Engineer: The target is a GIY-YIG nuclease family protein from Cyanophyceae: MGSPHLEAERARLLQLIHGIRRSGSIAPINVWISPVPKGKYLYYKLSSKNPEYKNQHLGKAGSEKYRDWRSRIQRREVLTELEQQLSMLQALIDRQAVADIEIPEE

The starting nanobody, numbered sequentially along its chain, is: QLQLVESGGGLVQAGGSLRLSCTASGSVYQMGWFRQGPGKEREFVAVIQVPGGRPYYVDSVKGRFTISRDNAKNTLYLQMNSLKSEDTAVYYCAAEDPTSPRGLDYWGKGTRVTVSS

Co-folded model of the target and the binder:
């Protein structure tokens, strides 16, 4: 068992991750939104190396498809950051457990 | 609410350069530039795509304009080189609110660029 402070922070990160996963679909890592300018109007499409997603039209700004994919991408980006933080924190917990080193509370 | 303030406009000779700046008063997701020339409708110029930061330009400015963003300063830039008279316009900064995914729907008041021959 590691420091109670590190375990509490791990639990907090896990709750955030689980909450985001329940909130909606997660975009694949190789998908992003690209603009398609047409005169004074700005339309959007999906871009990807994966043909399944490539060039799907999302419509104008504020469209349901645009909002949906923008949300999926945002959830992916936040999850990626949180999972990196969790990985770092888990490594600290593991090192502390082996070395019996207590990490001070911030 | 979210405010966008452009600066850096002015009078410049053809072939010259200008750098525009746009500072946002709060968090923004996507940012880009539009322009409106005399007697013309507003048109898209450039955007920095999110995520990844890949720039995207209208064909008429590719190779001459460079868009960049400093997230720490909440500031968008447009480096304009090899300026032409047809680049004369009011340049508008546009941004997307991170909590309302409606595309680039917030606008600054603009900064005027005049390219003289």
């Amino acid at each position: 068992m590691g420091s109670p402070h590190l375990e509490a922070e791990r639990a907090r990160l896990l709750q955030l991750i689980h909450g985001i996963r329940r909130s909606g679909s997660i975009a694949p890592i190789n998908v992003w939104i690209s603009p398609v300018p047409k005169g004074k109007y700005l339309y959007y499409k999906l871009s990807s190396k994966n043909p399944e997603y490539k060039n799907q039209h999302l419509g104008k700004a504020g469209s349901e498809k645009y909002r949906d994919w923008r949300s999926r991408i945002q959830r992916r980006e936040v999850l990626t950051e949180l999972e990196q933080q969790l990985s770092m924190l888990q490594a600290l917990i593991d090192r502390q457990a082996v070395a019996d080193i207590e990490i001070p509370e911030e | 609410q979210l405010q966008l303030v452009e600066s850096g406009g002015g009078l410049v000779q053809a072939g010259g350069s200008l750098r525009l700046s746009c500072t946002a008063s709060g968090s923004v997701y996507q940012m880009g530039w539009f322009r409106q020339g005399p007697g013309k409708e507003r048109e898209f110029v450039a955007v920095i795509q999110v995520p990844g930061g890949r720039p995207y330009y209208v064909d008429s400015v590719k190779g001459r304009f460079t868009i960049s963003r400093d997230n720490a300063k909440n500031t968008l830039y447009l480096q304009m080189n090899s300026l032409k008279s047809e680049d004369t316009a009011v340049y508008y900064c546009a941004a997307e609110d991170p909590t309302s995914p409606r595309g680039l729907d917030y606008w600054g008041k603009g900064t005027r660029v005049t390219v003289s021959s």

Analyst: All structures and outcomes here are computed predictions, not measurements.

Engineer: Binder Glu96 hydrogen-bonds to target Tyr66 and forms a salt bridge with Arg70. What's the verdict on E96Y?

Analyst: Unfavourable, with far weaker predicted binding. No reliable pose emerges, plausibly because tyrosine adds bulk and removes the charge that pairs with target Arg70.

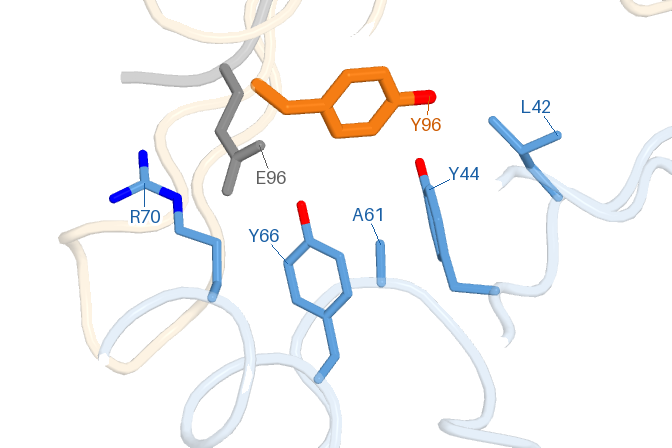
E96Y overlaid on the earlier pose, old side chain gray and new orange, with target Tyr66 and Arg70 in blue. Each close-up shows one of several predicted models, with close polar atoms joined by dashes; the text follows the consensus of the predictions, so the two can differ.

Engineer: Binder Tyr56 rests on target Pro35 and Pro37, while Gly103 grazes target Tyr44, Ala61 and Tyr66. Say we introduce Y56M and G103F. Gain, loss, or no real change?

Analyst: A predicted loss, with the binder's placement uncertain. Either losing the ring against the prolines or crowding the glycine's site could be responsible.

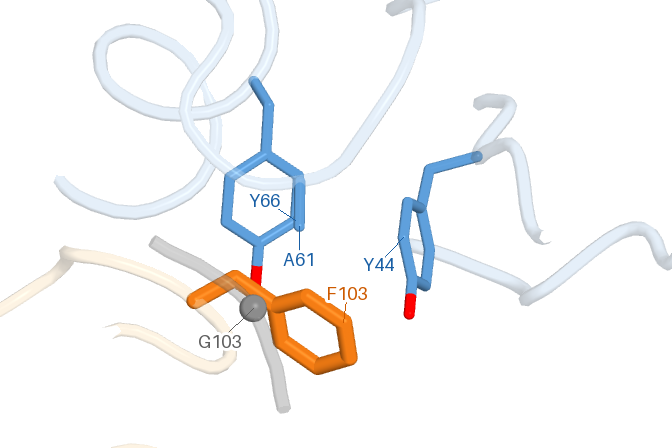
G103F with target Tyr44, Ala61 and Tyr66.

Engineer: Binder Tyr29 lies against target Arg70. Does Y29R, with G103R at that lightly touching glycine, leave binding unchanged?

Analyst: No, predicted binding drops sharply, without a dependable pose. Added positive charge may repel target Arg70, though crowding is also possible.

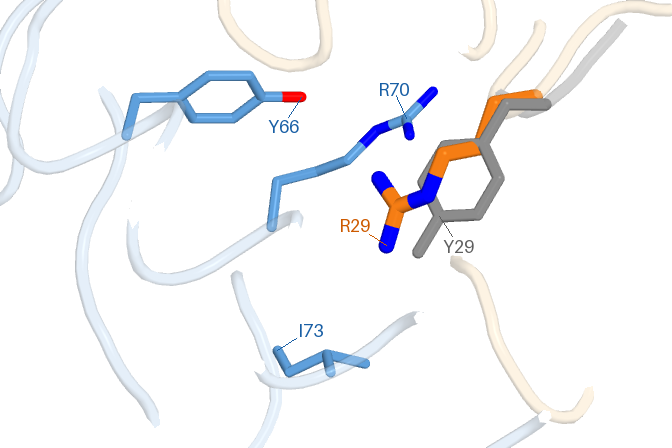
Y29R overlaid on the earlier pose, with target Tyr66, Arg70 and Ile73.

Engineer: Binder Pro101 contacts target Arg67 and Arg70. Does P101E make a better or a worse binder?

Analyst: Neither; it is predicted to stay comparable, so the starting design remains the running best. Glutamate keeps both contacts and adds a salt bridge to target Arg70, whose benefit may be offset by the cost of shedding water.

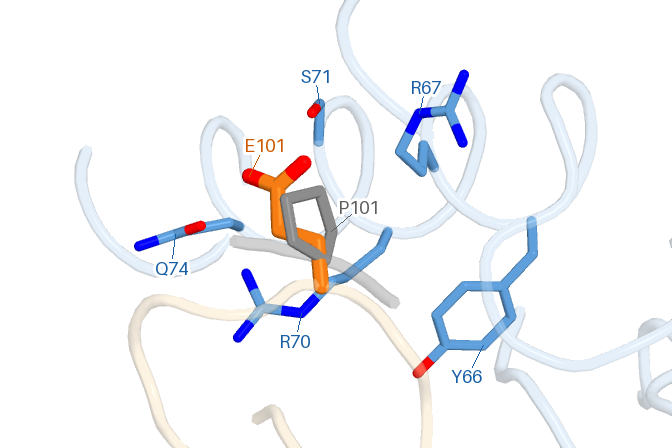
P101E with target Arg67 and Arg70.

Engineer: Binder Pro55 has no consistent target contact. Is the P55T variant worse than the running best?

Analyst: No, it is predicted to bind far better and becomes the running best. Threonine makes no steady contact either, but binder Gln49 gains a hydrogen bond to the target's Ile33 backbone, binder Tyr56 gains one to target Ser34, and binder Arg54 meets target Trp32. Contacts with target Ile73 and Gly62 fade. Removing the rigid proline may let its neighbours settle against the target strand.

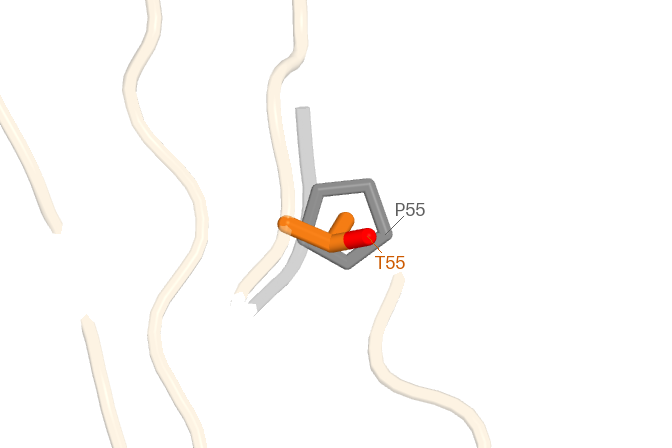
P55T, with no target residue close enough to draw.

Engineer: Binder Tyr29 leans on target Arg70, which also hydrogen-bonds to the binder's Pro98 backbone. Classify Y29Q with P98S: enhancing, neutral, or detrimental?

Analyst: Detrimental to predicted affinity. Binder Gln29 still contacts target Arg70 and hydrogen-bonds to Gln74, but the backbone bonds from binder positions 97 and 98 to that arginine disappear, perhaps outweighing the gain.

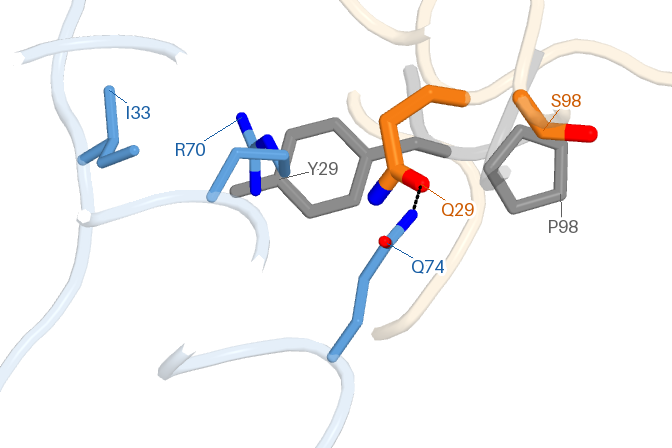
Y29Q and P98S with target Arg70 and Gln74.

Engineer: Binder Tyr56 now hydrogen-bonds to target Ser34 and touches Pro35; binder Arg102 skims target Ala61 and Gly62. What's the verdict on Y56F with R102Y?

Analyst: Neutral. Predicted binding is about the same. Phenylalanine keeps the packing without the hydrogen bond, and the new tyrosine meets target Gly62 and Arg67. The lost hydroxyl may be dispensable, or the mutations may cancel.

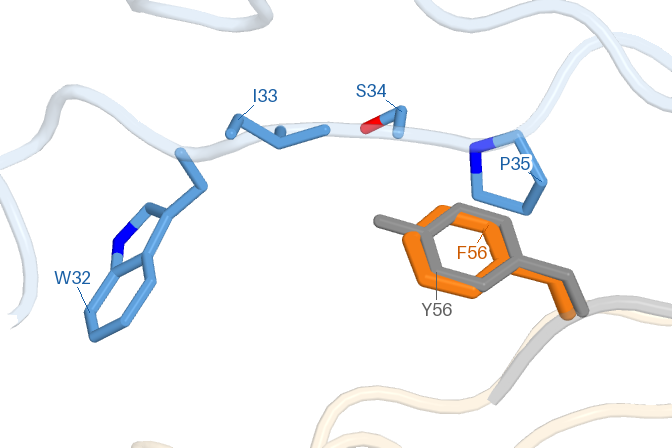
Y56F with target Ser34 and Pro35.

Engineer: Binder Glu96 still links target Tyr66 and Arg70. Say we introduce E96R. Gain, loss, or no real change?

Analyst: A large predicted loss, with no trustworthy pose. Reversing the charge probably turns attraction to target Arg70 into repulsion.

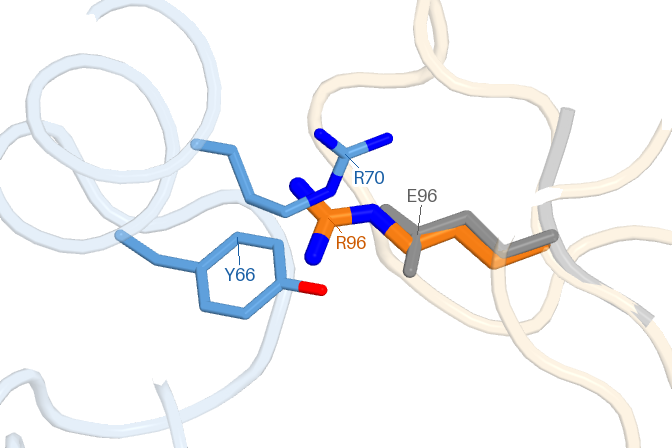
E96R overlaid on the earlier pose, with target Tyr66 and Arg70.

Engineer: Binder Arg102 only brushes target Ala61 and Gly62. Does R102S leave binding unchanged?

Analyst: No, predicted binding goes down. Serine hydrogen-bonds to target Arg67, and binder Tyr56 to target Trp32, so the contacts don't explain the decline.

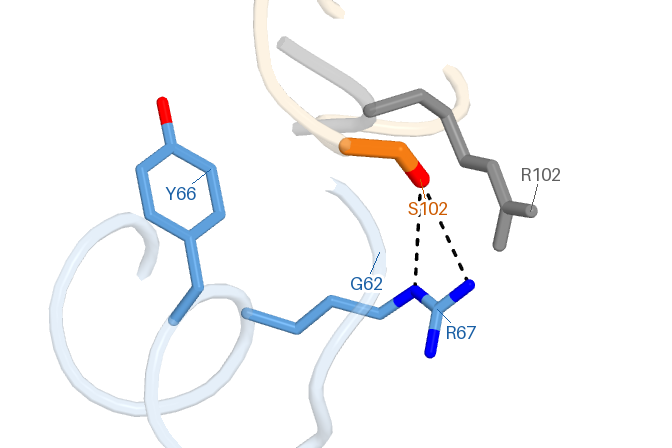
R102S with target Gly62, Tyr66 and Arg67.

Engineer: Binder Tyr56 engages target Ser34 and Pro35, and binder Gly103 grazes target Ala61 and Tyr66. Does Y56F with G103T make a better or a worse binder?

Analyst: A much worse one in the prediction, with its placement unresolved. Since Y56F is tolerated alongside R102Y, suspicion falls on the branched threonine.

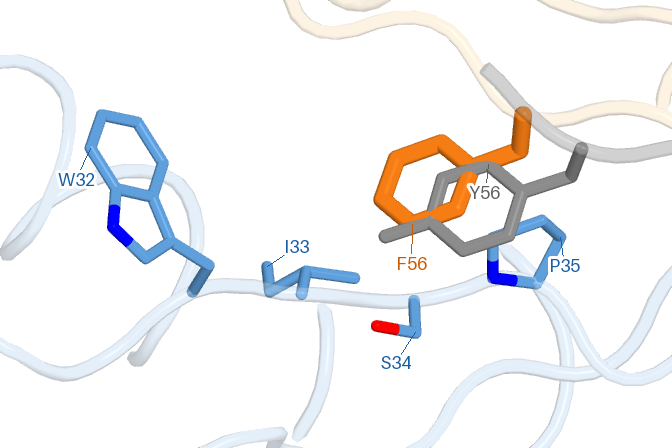
Y56F with target Trp32, Ile33, Ser34 and Pro35.

Engineer: Binder Gln30 lightly touches target Tyr44 and Tyr66, as binder Leu104 does target Leu42 and Tyr44. Is Q30M with L104Y worse than the running best?

Analyst: Yes, it is predicted to bind far worse. Methionine packs against target Tyr44 and the new tyrosine hydrogen-bonds to it, but binder Tyr56 loses target Ser34. The replacements may shift the binder along the target strand.

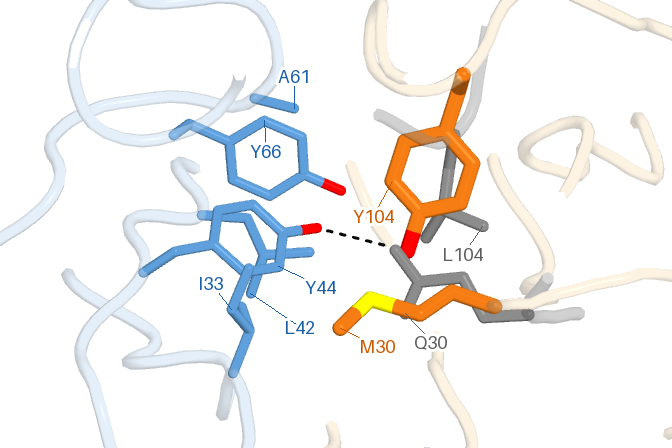
Q30M and L104Y with target Leu42, Tyr44 and Tyr66.

Engineer: Binder Gly103 just reaches target Ala61 and Tyr66. Classify G103E alone: enhancing, neutral, or detrimental?

Analyst: Strongly detrimental to modelled affinity, leaving no reliable pose. This isolates position 103, and every variant replacing its glycine loses. The site probably lacks room for a side chain or needs glycine's unusual backbone angles.

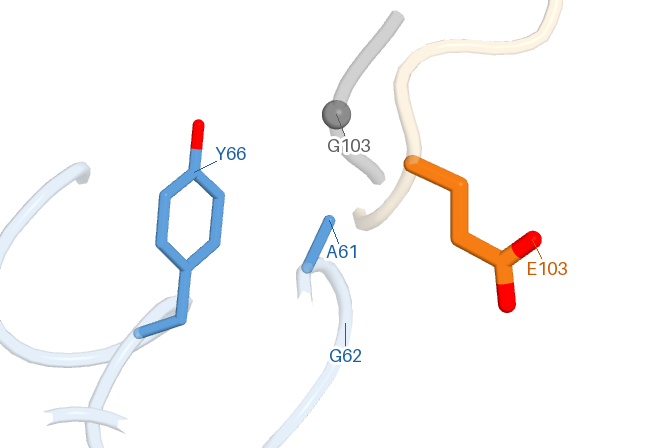
G103E overlaid on the earlier pose, with target Ala61, Gly62 and Tyr66.

Engineer: Binder Thr99 lacks a steady contact, and Arg102 skims target Ala61 and Gly62. What's the verdict on T99L with R102S?

Analyst: Neutral for predicted binding. Leucine brushes target Gln74, and serine makes only glancing contacts. Since R102S alone loses, leucine may compensate, though the contacts don't show how.

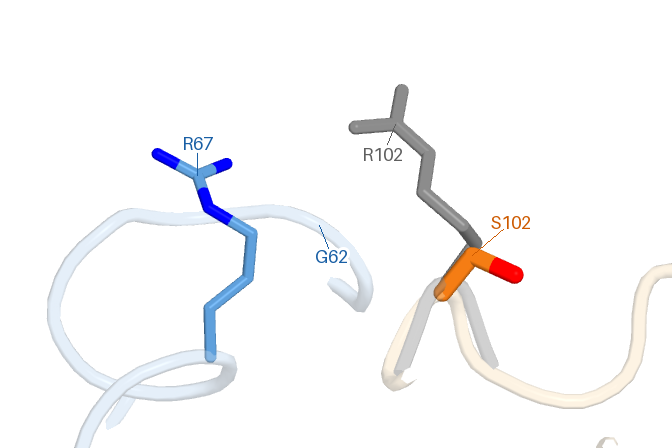
R102S with target Gly62 and Arg67.

Engineer: Binder Pro98 hydrogen-bonds through its backbone to target Arg70, while binder Thr99 has no regular partner. Say we introduce P98L and T99F. Gain, loss, or no real change?

Analyst: A predicted gain, and both join P55T in the running best. Leucine keeps the backbone bond and phenylalanine finds no steady contact. The loop may adopt a more suitable shape, but neither mutation can be credited alone.

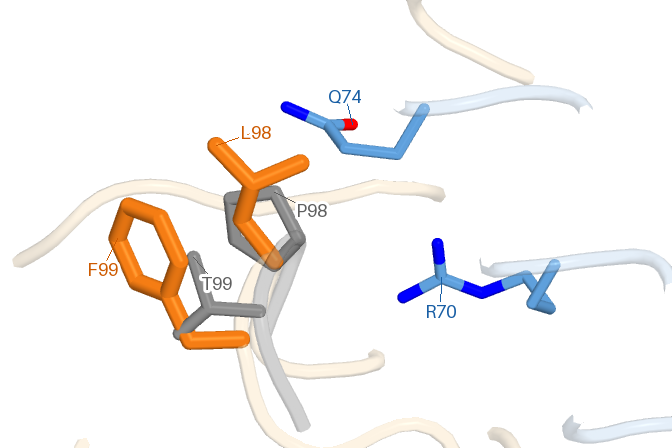
P98L and T99F with target Arg70 and Gln74.

Engineer: Binder Gln49 hydrogen-bonds to the target's Ile33 backbone, and the binder's Asp97 backbone to target Arg70. Does Q49I with D97S leave binding unchanged?

Analyst: Yes, predicted binding is roughly unchanged. Both bonds go, but isoleucine rests on target Pro35, and binder Glu41 and Glu43 gain contacts with target Tyr41 and Lys40, respectively. The exchanges may balance.

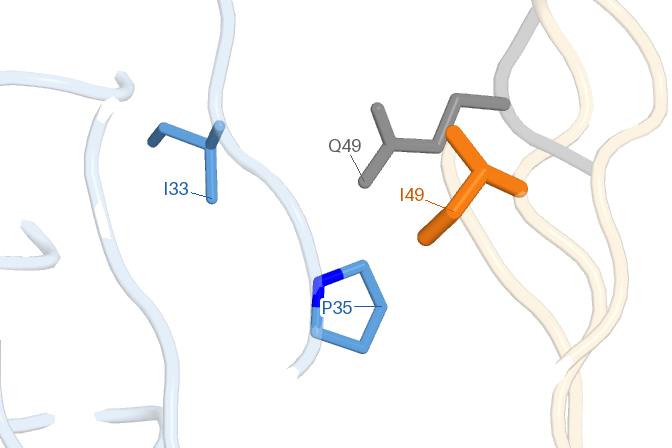
Q49I with target Ile33 and Pro35.

Engineer: Binder Glu96 retains its bonds to target Tyr66 and Arg70. Does E96W make a better or a worse binder?

Analyst: A far worse one, as modelled, and its pose is uncertain. Like tyrosine and arginine, tryptophan is larger and lacks the negative charge, suggesting that this site suits a carboxylate.

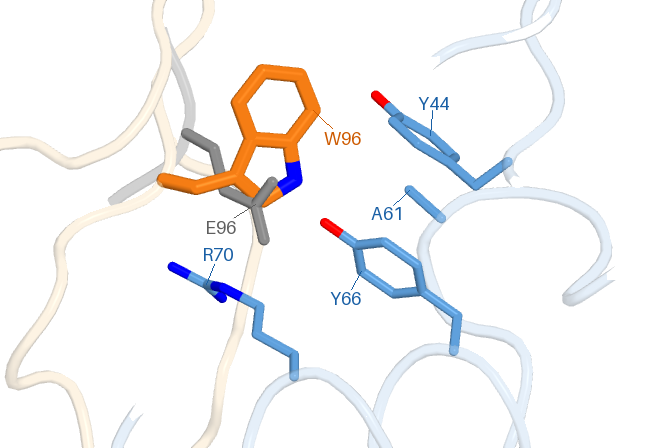
E96W with target Tyr66 and Arg70.

Engineer: Binder Gln49 bonds to the target's Ile33 backbone, and binder Pro51 touches target Glu77. Is Q49M with P51R worse than the running best?

Analyst: No, it is predicted to bind better, and both mutations are kept. Methionine lies on target Pro35 and arginine on Trp32, while binder Arg54 loses that tryptophan and binder Tyr56 loses target Ser34. Contacts also form with target Lys40, Tyr41 and Tyr44. Nonpolar packing and a cation against an aromatic ring could both help, but their shares are unknown.

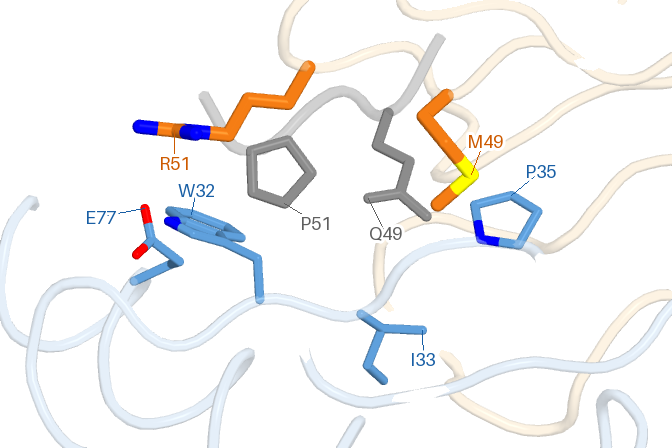
Q49M and P51R with target Trp32, Ile33, Pro35 and Glu77.

Engineer: Binder Gln30 now hydrogen-bonds to target Tyr44 and Tyr66, and binder Arg51 rests on target Trp32. Classify Q30Y with R51Q: enhancing, neutral, or detrimental?

Analyst: Strongly detrimental to predicted affinity. Both replacements keep those contacts, yet binder Asp97 loses its backbone bond to target Arg70, and binder Glu41 its packing against target Lys40. Tyrosine's bulk or the missing positive charge may be responsible.

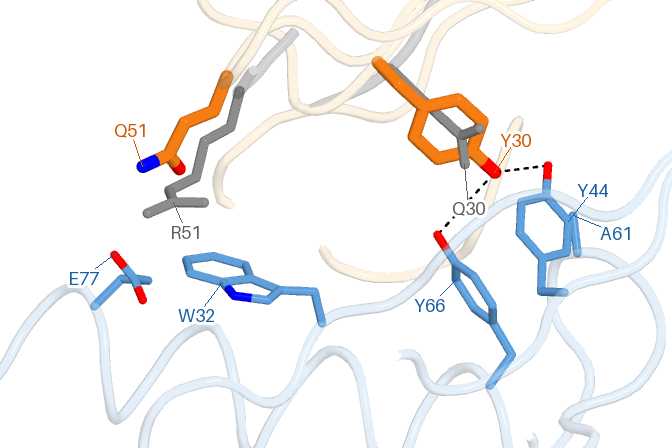
Q30Y and R51Q with target Trp32, Tyr44 and Tyr66.

Engineer: Which design is best overall?

Analyst: The one carrying Q49M, P51R, P55T, P98L and T99F. It is predicted to bind far better than the start, with moderate confidence in its interface: QLQLVESGGGLVQAGGSLRLSCTASGSVYQMGWFRQGPGKEREFVAVIMVRGGRTYYVDSVKGRFTISRDNAKNTLYLQMNSLKSEDTAVYYCAAEDLFSPRGLDYWGKGTRVTVSS

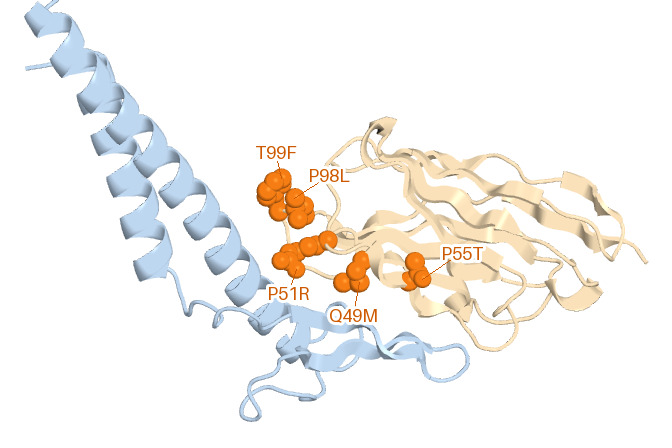
The final complex, target pale blue and binder pale orange, with mutated side chains as orange spheres.

Engineer: What does this target want from a binder?

Analyst: At the target helix bearing Tyr66 and Arg70, the predictions favor an acidic binder Glu96, backbone hydrogen bonds from positions 97 and 98, and packing from Tyr29. Binder Gln30 adds polar links to target Tyr44 and Tyr66.

Along the target strands, they favor nonpolar or aromatic binder residues at 44, 47, 49 and 56 over target Pro35, Pro37 and Leu42. Binder Arg51, introduced with Met49, covers target Trp32, and binder Glu41 pairs with Lys40 in a target loop. Binder Thr55 and the Leu98–Phe99 pair are favored too, possibly for the backbone shapes they allow.

The predictions argue against replacing binder Glu96 or Gly103, and against assuming that an extra hydrogen bond or salt bridge improves the whole interface.